The target was the purine-binding chemotaxis protein CheW from Deferribacter, possibly a single domain of it.

Target sequence: MIKELLNKKLKREVIVVKKDEKSFIQFKVGGISLLLDMSNVFVVLEYKQIVELPGAPSHILGIIYYQGEVIPIVDLKGIFNEATTFRTENTRFVIIKYNNELIGIFADEVLGIKNINKALLKQTDEDFFSATVKLSDEINKVIDIEKFYNKLKVS

Starting binder sequence: GRPPTEEERVLEEFIRVYEREHGRLFARIEELEASGGDEEELARVKAEKSSVIDLLLRLQRRLREARRRRQ

The predicted pose of the binder on its target:
């Protein structure tokens, strides 16, 4: 009964991306709205208890386990000069895959998937970003995955 | 906390099912990209992956709401 009712109410929307568009996951870190190319999104997870790593750099909160993988969770607020926030019920881990490595971003909120016309993307010289775009009166910054990954891979 | 309600258990089951579906779609995308596969098929699978992620986000929201009602 409940399973059937939920199945009827949960419609799977087809996300169609036009040739002149790019698809992004939109999320917030502190007061900053971010976009990450969906091609790099492995999965979005609800909060899971983070296992802290003594001696890790300040942007690394620790690790989580997911389907047999060990995934480091990073907090970008220090890099963005934003105040640290605690987890809430809106907290998500945006797990990216790049160069066969998984990294989770501690997101204060995930707003959804946005298809954006490429012509609206304005190039930027800001560190870690490739472009900006204004959505609903708010500037969104597109993460440059290569610059981001190289900054976060501390060795 | 209190034990999960039937609604919560059903939502958790749906989330597990669609997480597996997402995993299969991700693997398919990697295959197509590695083989230089059909551009149209790659676009269709990418759209399906995005749709599954969107559904997972909505399922997660409903589960959060169900947990609030229990407390």
């Amino acid at each position: 009964m409940i399973k059937e009712l939920l199945n009827k109410k949960l419609k799977r929307e087809v996300i169609v991306v036009k040739k002149d568009e790019k698809s992004f996951i939109q999320f917030k870190v502190g007061g900053i709205s971010l976009l990450l190319d969906m091609s790099n999104v492995f999965v979005v997870l609800e909060y899971k208890q983070i296992v802290e790593l003594p001696g890790a750099p300040s942007h690394i909160l620790g690790i989580i386990y997911y389907q047999g993988e060990v995934i480091p969770i990073v907090d970008l607020k220090g890099i963005f000069n934003e105040a640290t926030t605690f987890r809430t019920e809106n907290t998500r881990f945006v797990i990216i895959k790049y160069n066969n490595e998984l990294i989770g971003i501690f997101a204060d909120e995930v707003l959804g998937i946005k298809n954006i016309n490429k012509a609206l993307l304005k190039q930027t010289d800001e560190d870690f970003f490739s472009a900006t775009v204004k959505l609903s009166d708010e500037i969104n910054k597109v993460i440059d995955i290569e610059k981001f990954y190289n900054k976060l891979k501390v060795s | 906390g209190r034990p999960p309600t039937e609604e919560e258990r059903v939502l958790e089951e749906f989330i597990r099912v669609y997480e597996r579906e997402h995993g299969r779609l991700f693997a398919r995308i990697e295959e197509l990209e590695a083989s230089g596969g059909d551009e149209e098929e790659l676009a269709r699978v990418k759209a399906e992956k995005s749709s599954v992620i969107d559904l997972l986000l909505r399922l997660q929201r409903r589960l959060r709401e169900a947990r609030r009602r229990r407390q």

Every structure and binding outcome here was predicted, and nothing was measured.

Step 1, F14->M, was predicted to leave the binder better able to bind. In the binder's first helix, F14 had lain against target K3, L6 and N7, while methionine kept only L6. A flexible side chain may have suited that helical surface better than a rigid ring. This variant became the parent.

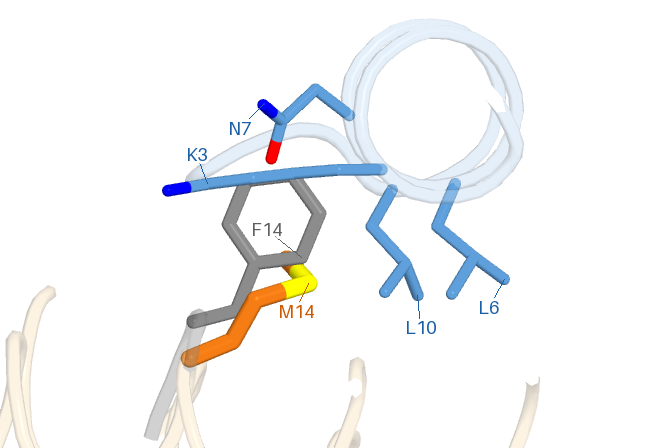
F14->M beside target K3, L6, N7 and L10, with the old side chain gray, the new one orange and target residues blue. These views use one predicted model apiece and draw its polar contacts as dashes; some don't hold up in repeat predictions, and the text doesn't count them.

Step 2 paired L56->D with L57->F, and the computed consequence was a large loss. In the second helix, L56 had grazed target V43 and L57 had rested on target V44 and V110. The variant could not be placed reliably. Either a charge or a bulky ring may have been unwelcome against these nonpolar strand residues. The parent stayed.

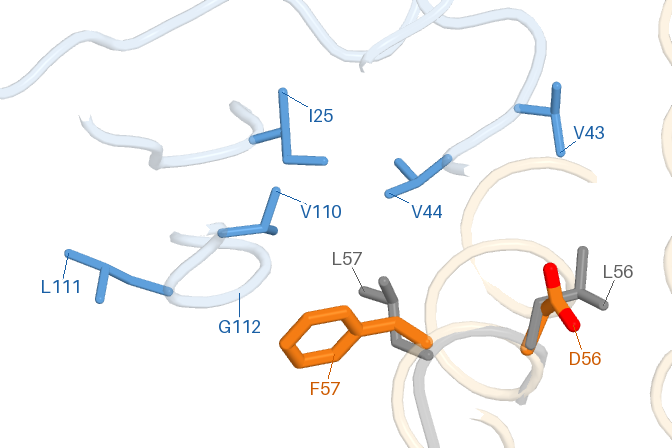
L56->D and L57->F near target V43, V44 and V110.

Step 3, D54->K, came out worse than the parent in the model. Lysine replaced a like-charge approach to target E13 with a salt bridge and packed against target I15, but the binder's own E13 lost its bridge to target K3. Fixing the local charge was apparently not enough, and the mutation was dropped.

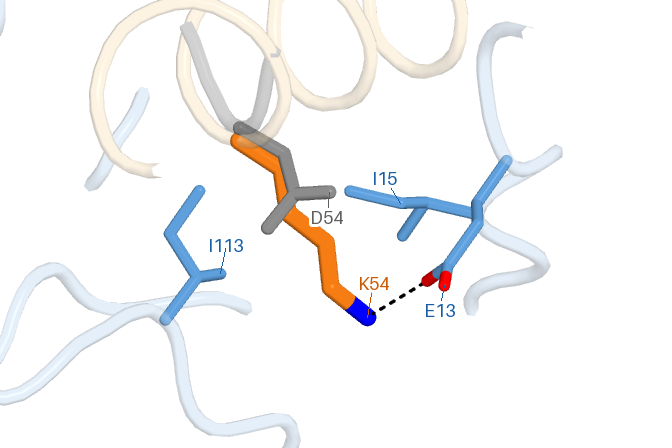
D54->K with target E13, I15 and I113.

For step 4, E48->K with R62->K, predicted binding was sharply down. E48 had been marginally in touch with target R12, and R62 had leaned on target L10. Neither lysine held a contact, and binder E6 and V10 lost packing on the target's N-terminal helix. Charge reversal near R12 was one possible cause. Both were discarded.

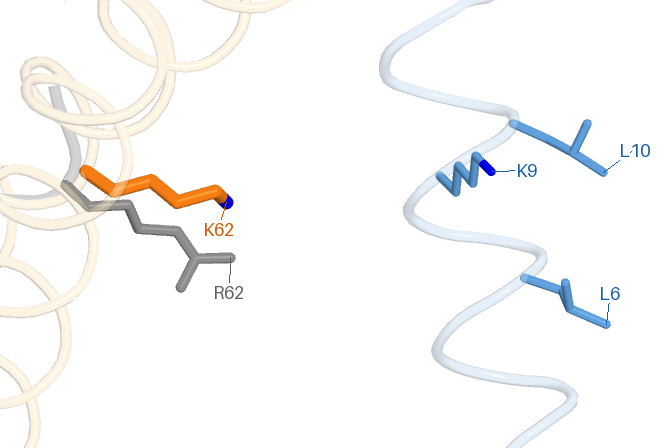
R62->K near target L6, K9 and L10.

Step 5, R67->K, was expected to leave the binder far less able to bind. The salt bridge to target loop residue E46 disappeared, as did binder Q60's hydrogen bond to target R92. Since the charge was unchanged, arginine's reach and broad hydrogen-bonding group probably mattered. R67 was retained.

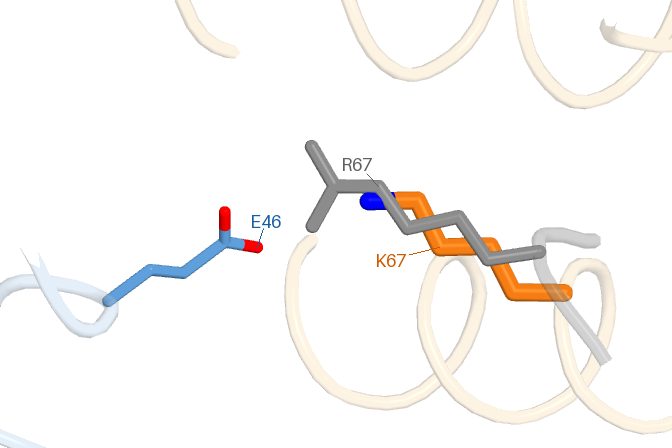
R67->K and target E46.

Step 6 combined R20->K and D54->E, for a modelled loss. Position 20 only brushed target Q67 with either residue. Glutamate packed on target I15 and no longer sat close to target E13. As with lysine, a longer residue at 54 may have fitted poorly, though R20->K could have contributed. The parent stood.

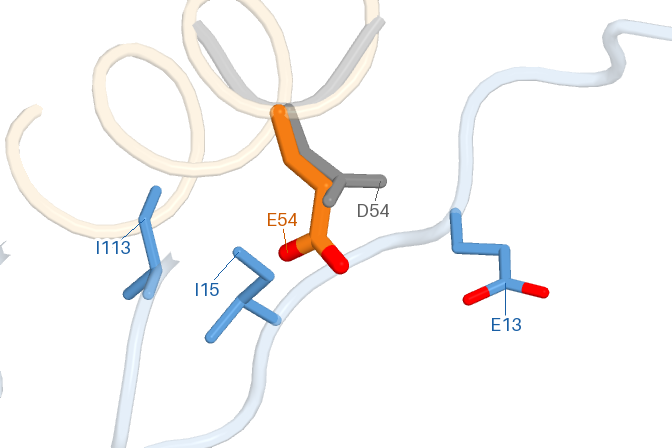
D54->E with target E13, I15 and I113.

Step 7, E7->W with R68->N, was computed to be far worse than the parent, with no dependable placement on the target. E7 had scarcely reached target I2, whereas R68, near the end of the second helix, had formed a salt bridge with target E89. Short, neutral asparagine could not replace that bridge, although tryptophan might also have interfered. Neither was kept.

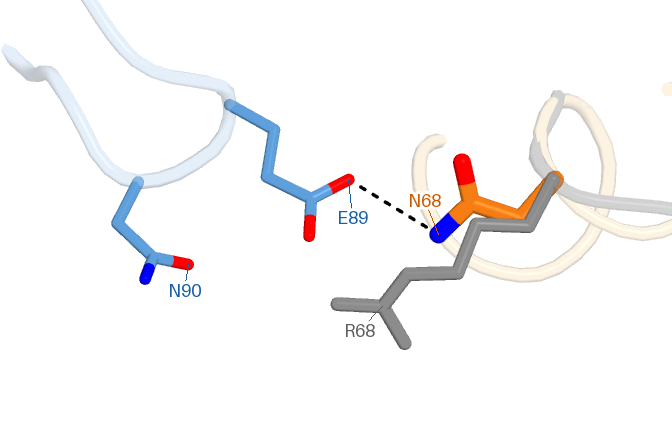
R68->N near target E89 and N90.

For step 8, L55->I, predicted binding was down. Leucine had skimmed target L10 and R12, and isoleucine packed on L10. The first helix also changed partners, gaining contacts with target K3 and N7 through M14 and Y18 while losing them with target I2 and L6 through E6 and V10. The branched side chain may have shifted the fit. L55 stayed.

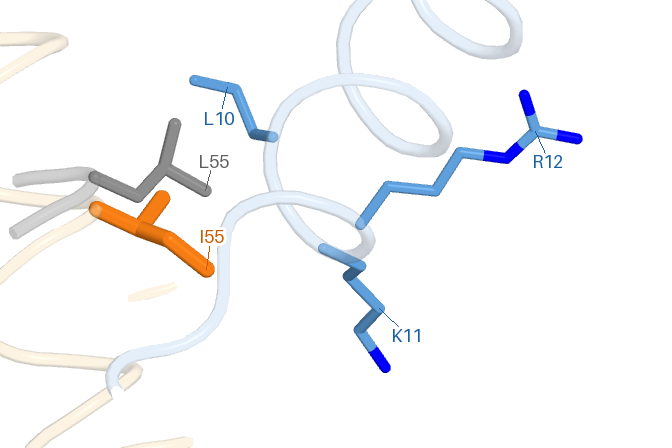
L55->I beside target L10, K11 and R12.

Step 9, E7->A with F26->W, was thought to leave the binder less able to bind. Alanine gave up a faint contact with target I2, and tryptophan covered target F42 and K97 as phenylalanine had. However, binder K49 lost its hydrogen bond to the target M38 backbone, and binder I53 left target I113. The larger ring perhaps displaced the second helix. The pair was set aside.

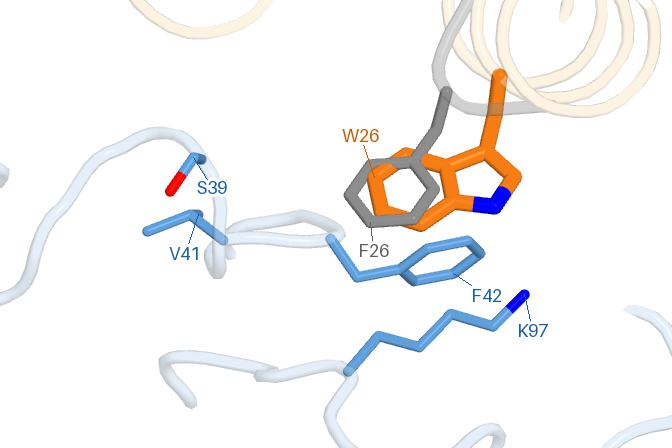
F26->W among target S39, V41, F42 and K97.

Step 10, R64->W, brought a predicted loss. Tryptophan still packed on target E89 and removed a like-charge approach to target R92, but it gave up the hydrogen bond to target N90. This polar loop seemed to favor a flexible, positively charged donor. The parent was unchanged.

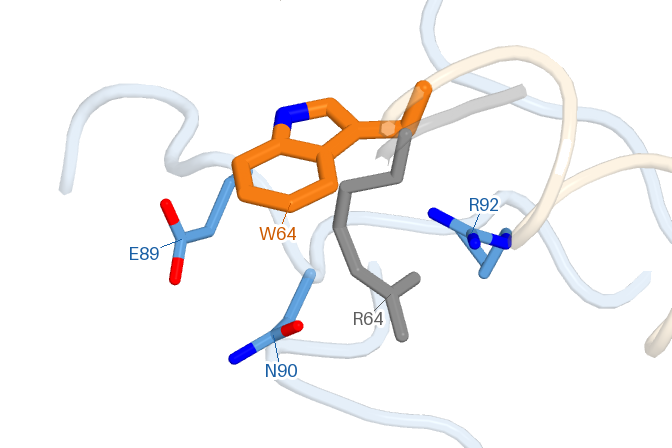
R64->W with target E89, N90 and R92.

Step 11, R58->A with Q60->R, was modelled as far worse than the parent, and the complex became uncertain. R58 had hydrogen-bonded to the target K11 backbone, and Q60 to the target V44 backbone and to R92. Alanine's side chain could offer no such bond, and arginine at 60 would have brought like charge toward R92. Both were dropped.

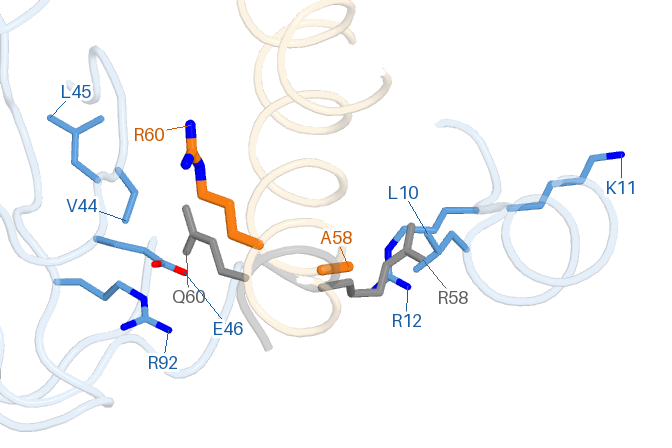
R58->A and Q60->R near target K11, V44, E46 and R92.

For step 12, E19->N with E48->W, computed binding fell steeply, again without a credible docked position. E19 had both packed against and hydrogen-bonded to target Y66, which asparagine may have been too short to do. Tryptophan added bulk where E48 had just reached target R12. The parent stayed.

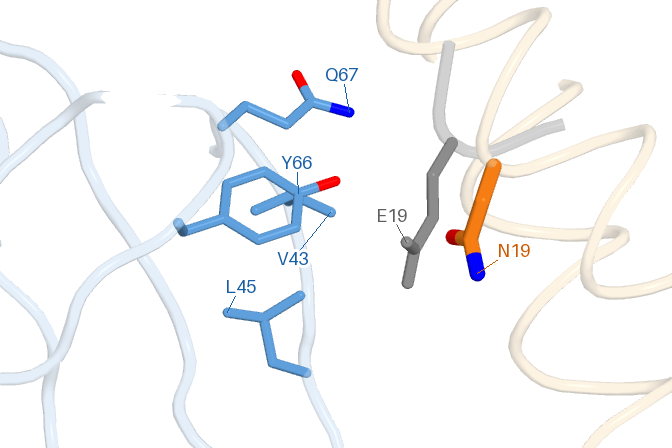
E19->N near target V43, L45, Y66 and Q67.

Step 13, L11->N with E21->K, was predicted to weaken binding. The first helix lost L11's nonpolar contact with target L6 and E21's salt bridge to target R12, and neither replacement found a partner. Binder S50 and S51 also lost contacts along the target's R12 to I15 stretch. Either mutation could have been responsible, and neither was kept.

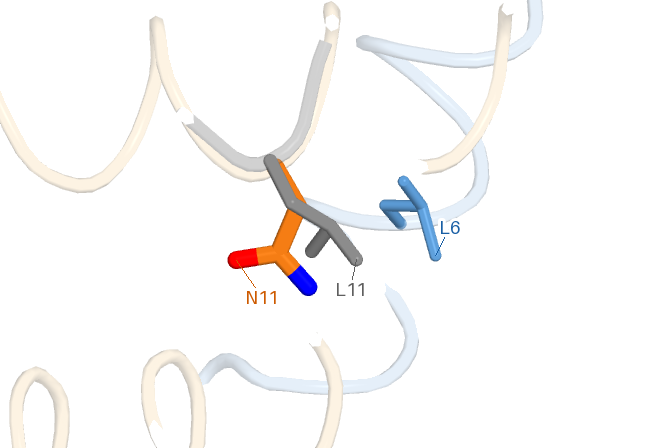
L11->N and target L6.

Step 14 joined G23->I with R64->K, and the predicted consequence was a large gain. Glycine had made no lasting contact, but isoleucine reached from the first helix onto target F42, V43 and Y66, while binder E19, H22 and F26 picked up packing nearby. Lysine kept the contacts with target E89 and N90 without the like-charge approach to R92. Covering the nonpolar patch and easing repulsion were both plausible, inseparable causes. This became the parent.

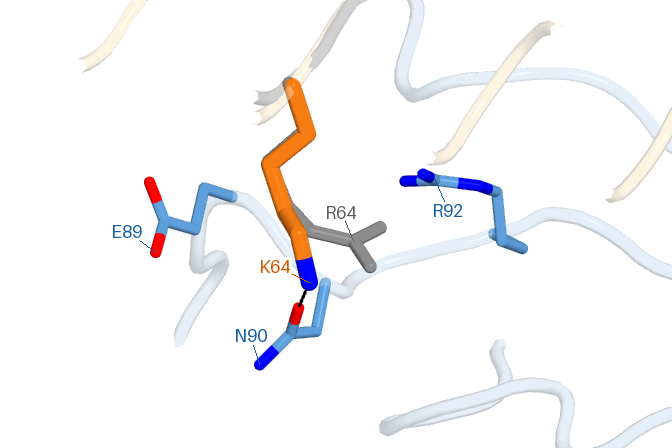
R64->K with target E89, N90 and R92.

Step 15, L59->T with R62->E, came out better than the new parent in the model. Both positions gave up packing on target L10. Meanwhile, binder E13, M14 and V17 took over target I2 from E6 and V10. The target's N-terminal helix seemed to have settled farther along the binder's first helix, though the contacts did not establish why that helped. Both mutations were carried forward.

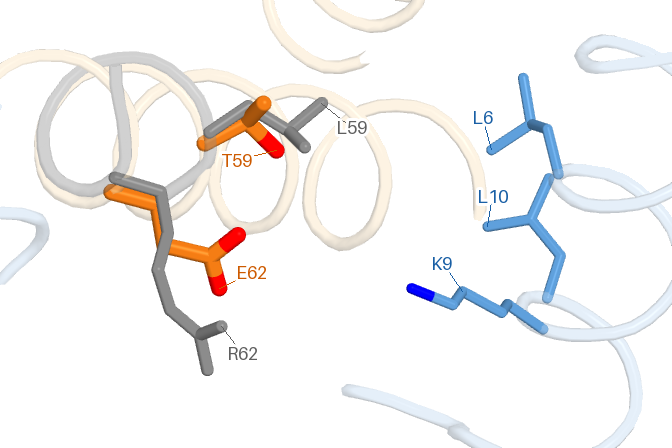
L59->T and R62->E near target L6, K9 and L10.

For step 16, V17->A with D54->S, predicted binding was essentially flat. Alanine lost valine's packing on target I2 and K3, serine only grazed target I15 and I113, and binder E21 lost the bridge it now made to target K3. These contacts may have been dispensable, or the two mutations may have offset each other. The parent was retained.

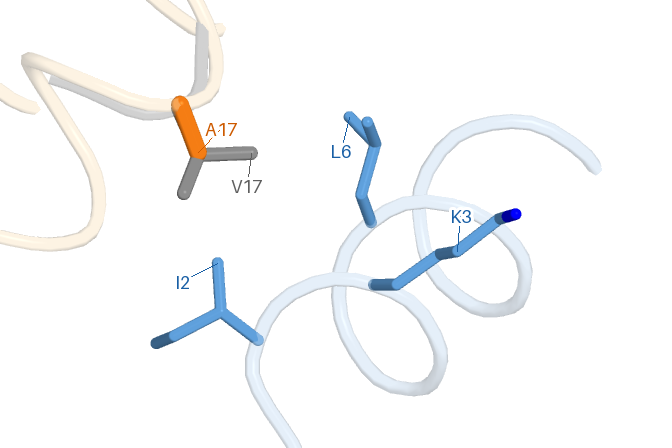
V17->A beside target I2, K3 and L6.

Step 17, R20->S with I23->V, was expected to leave the binder about as able to bind. Serine turned a marginal contact with target Q67 into a hydrogen bond. Valine kept target F42 and V43 but no longer reached Y66. A smaller nonpolar residue thus seemed adequate at 23, at least alongside S20. The pair was not adopted.

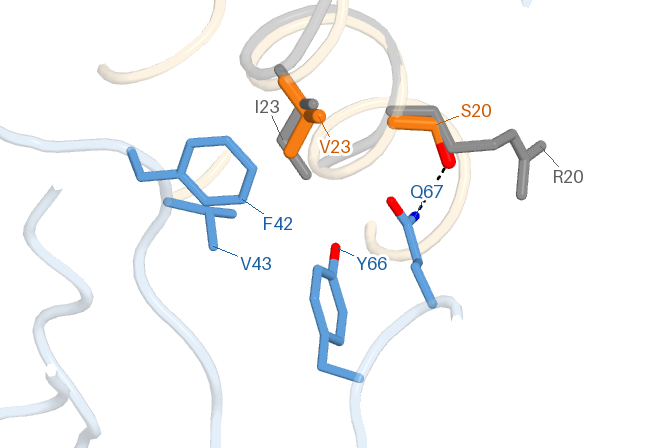
R20->S and I23->V with target F42, V43, Y66 and Q67.

Step 18, F26->M with R58->N, produced a large computed loss. Phenylalanine had spanned target N40, V41, F42 and K97, of which methionine kept only F42. Asparagine lost the salt bridge that R58 made to target E13 in this parent. Either the ring's breadth or the arginine's charge could have been important. Both mutations were discarded.

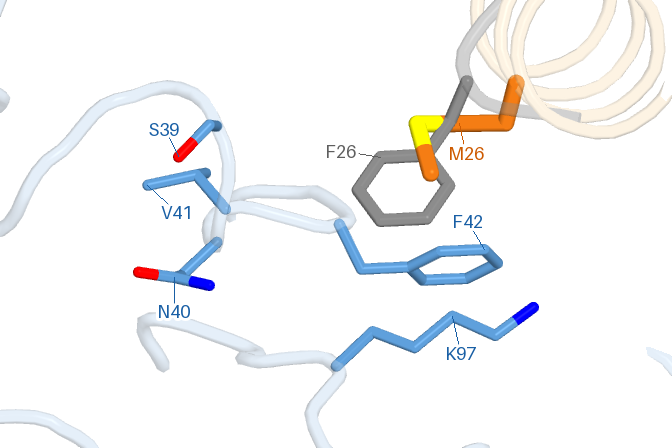
F26->M among target N40, V41, F42 and K97.

The best design was the step 15 variant, carrying F14->M, G23->I, L59->T, R62->E and R64->K. It was predicted to bind far better than the start, with a confidently modelled interface.

Final binder sequence: GRPPTEEERVLEEMIRVYEREHIRLFARIEELEASGGDEEELARVKAEKSSVIDLLLRTQRELKEARRRRQ

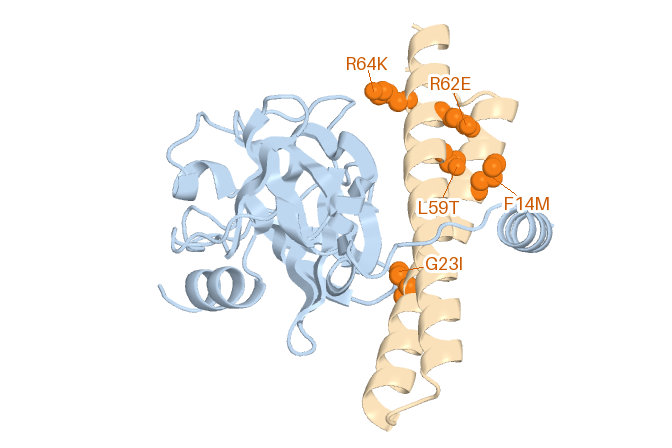
The final complex, with the target pale blue, the binder pale orange and side chains that differ from the start as orange spheres.

Overall, the predictions favored nonpolar cover for the target's strands. That meant isoleucine or perhaps valine at binder position 23 over target F42 and V43, phenylalanine at 26 against target F42 and K97, and leucine at 57 on target V44 and V110. Methionine was preferred to phenylalanine at 14, facing the target's N-terminal helix.

Around this core, the models favored long polar side chains: binder E19 at target Y66, R58 at target E13, Q60 at the target V44 backbone and R92, K64 at target E89 and N90, R67 at target E46, and R68 at target E89. Support was most direct for R67, since many of these positions changed only in paired mutations.

The predictions argued against lysine at 67, tryptophan at 64, and isoleucine at 55 or lysine at 54 despite their new contacts. Less certainly, they disfavored charge at 56, extra bulk at 26 or 57, and replacing E48 or Q60 with a positive residue.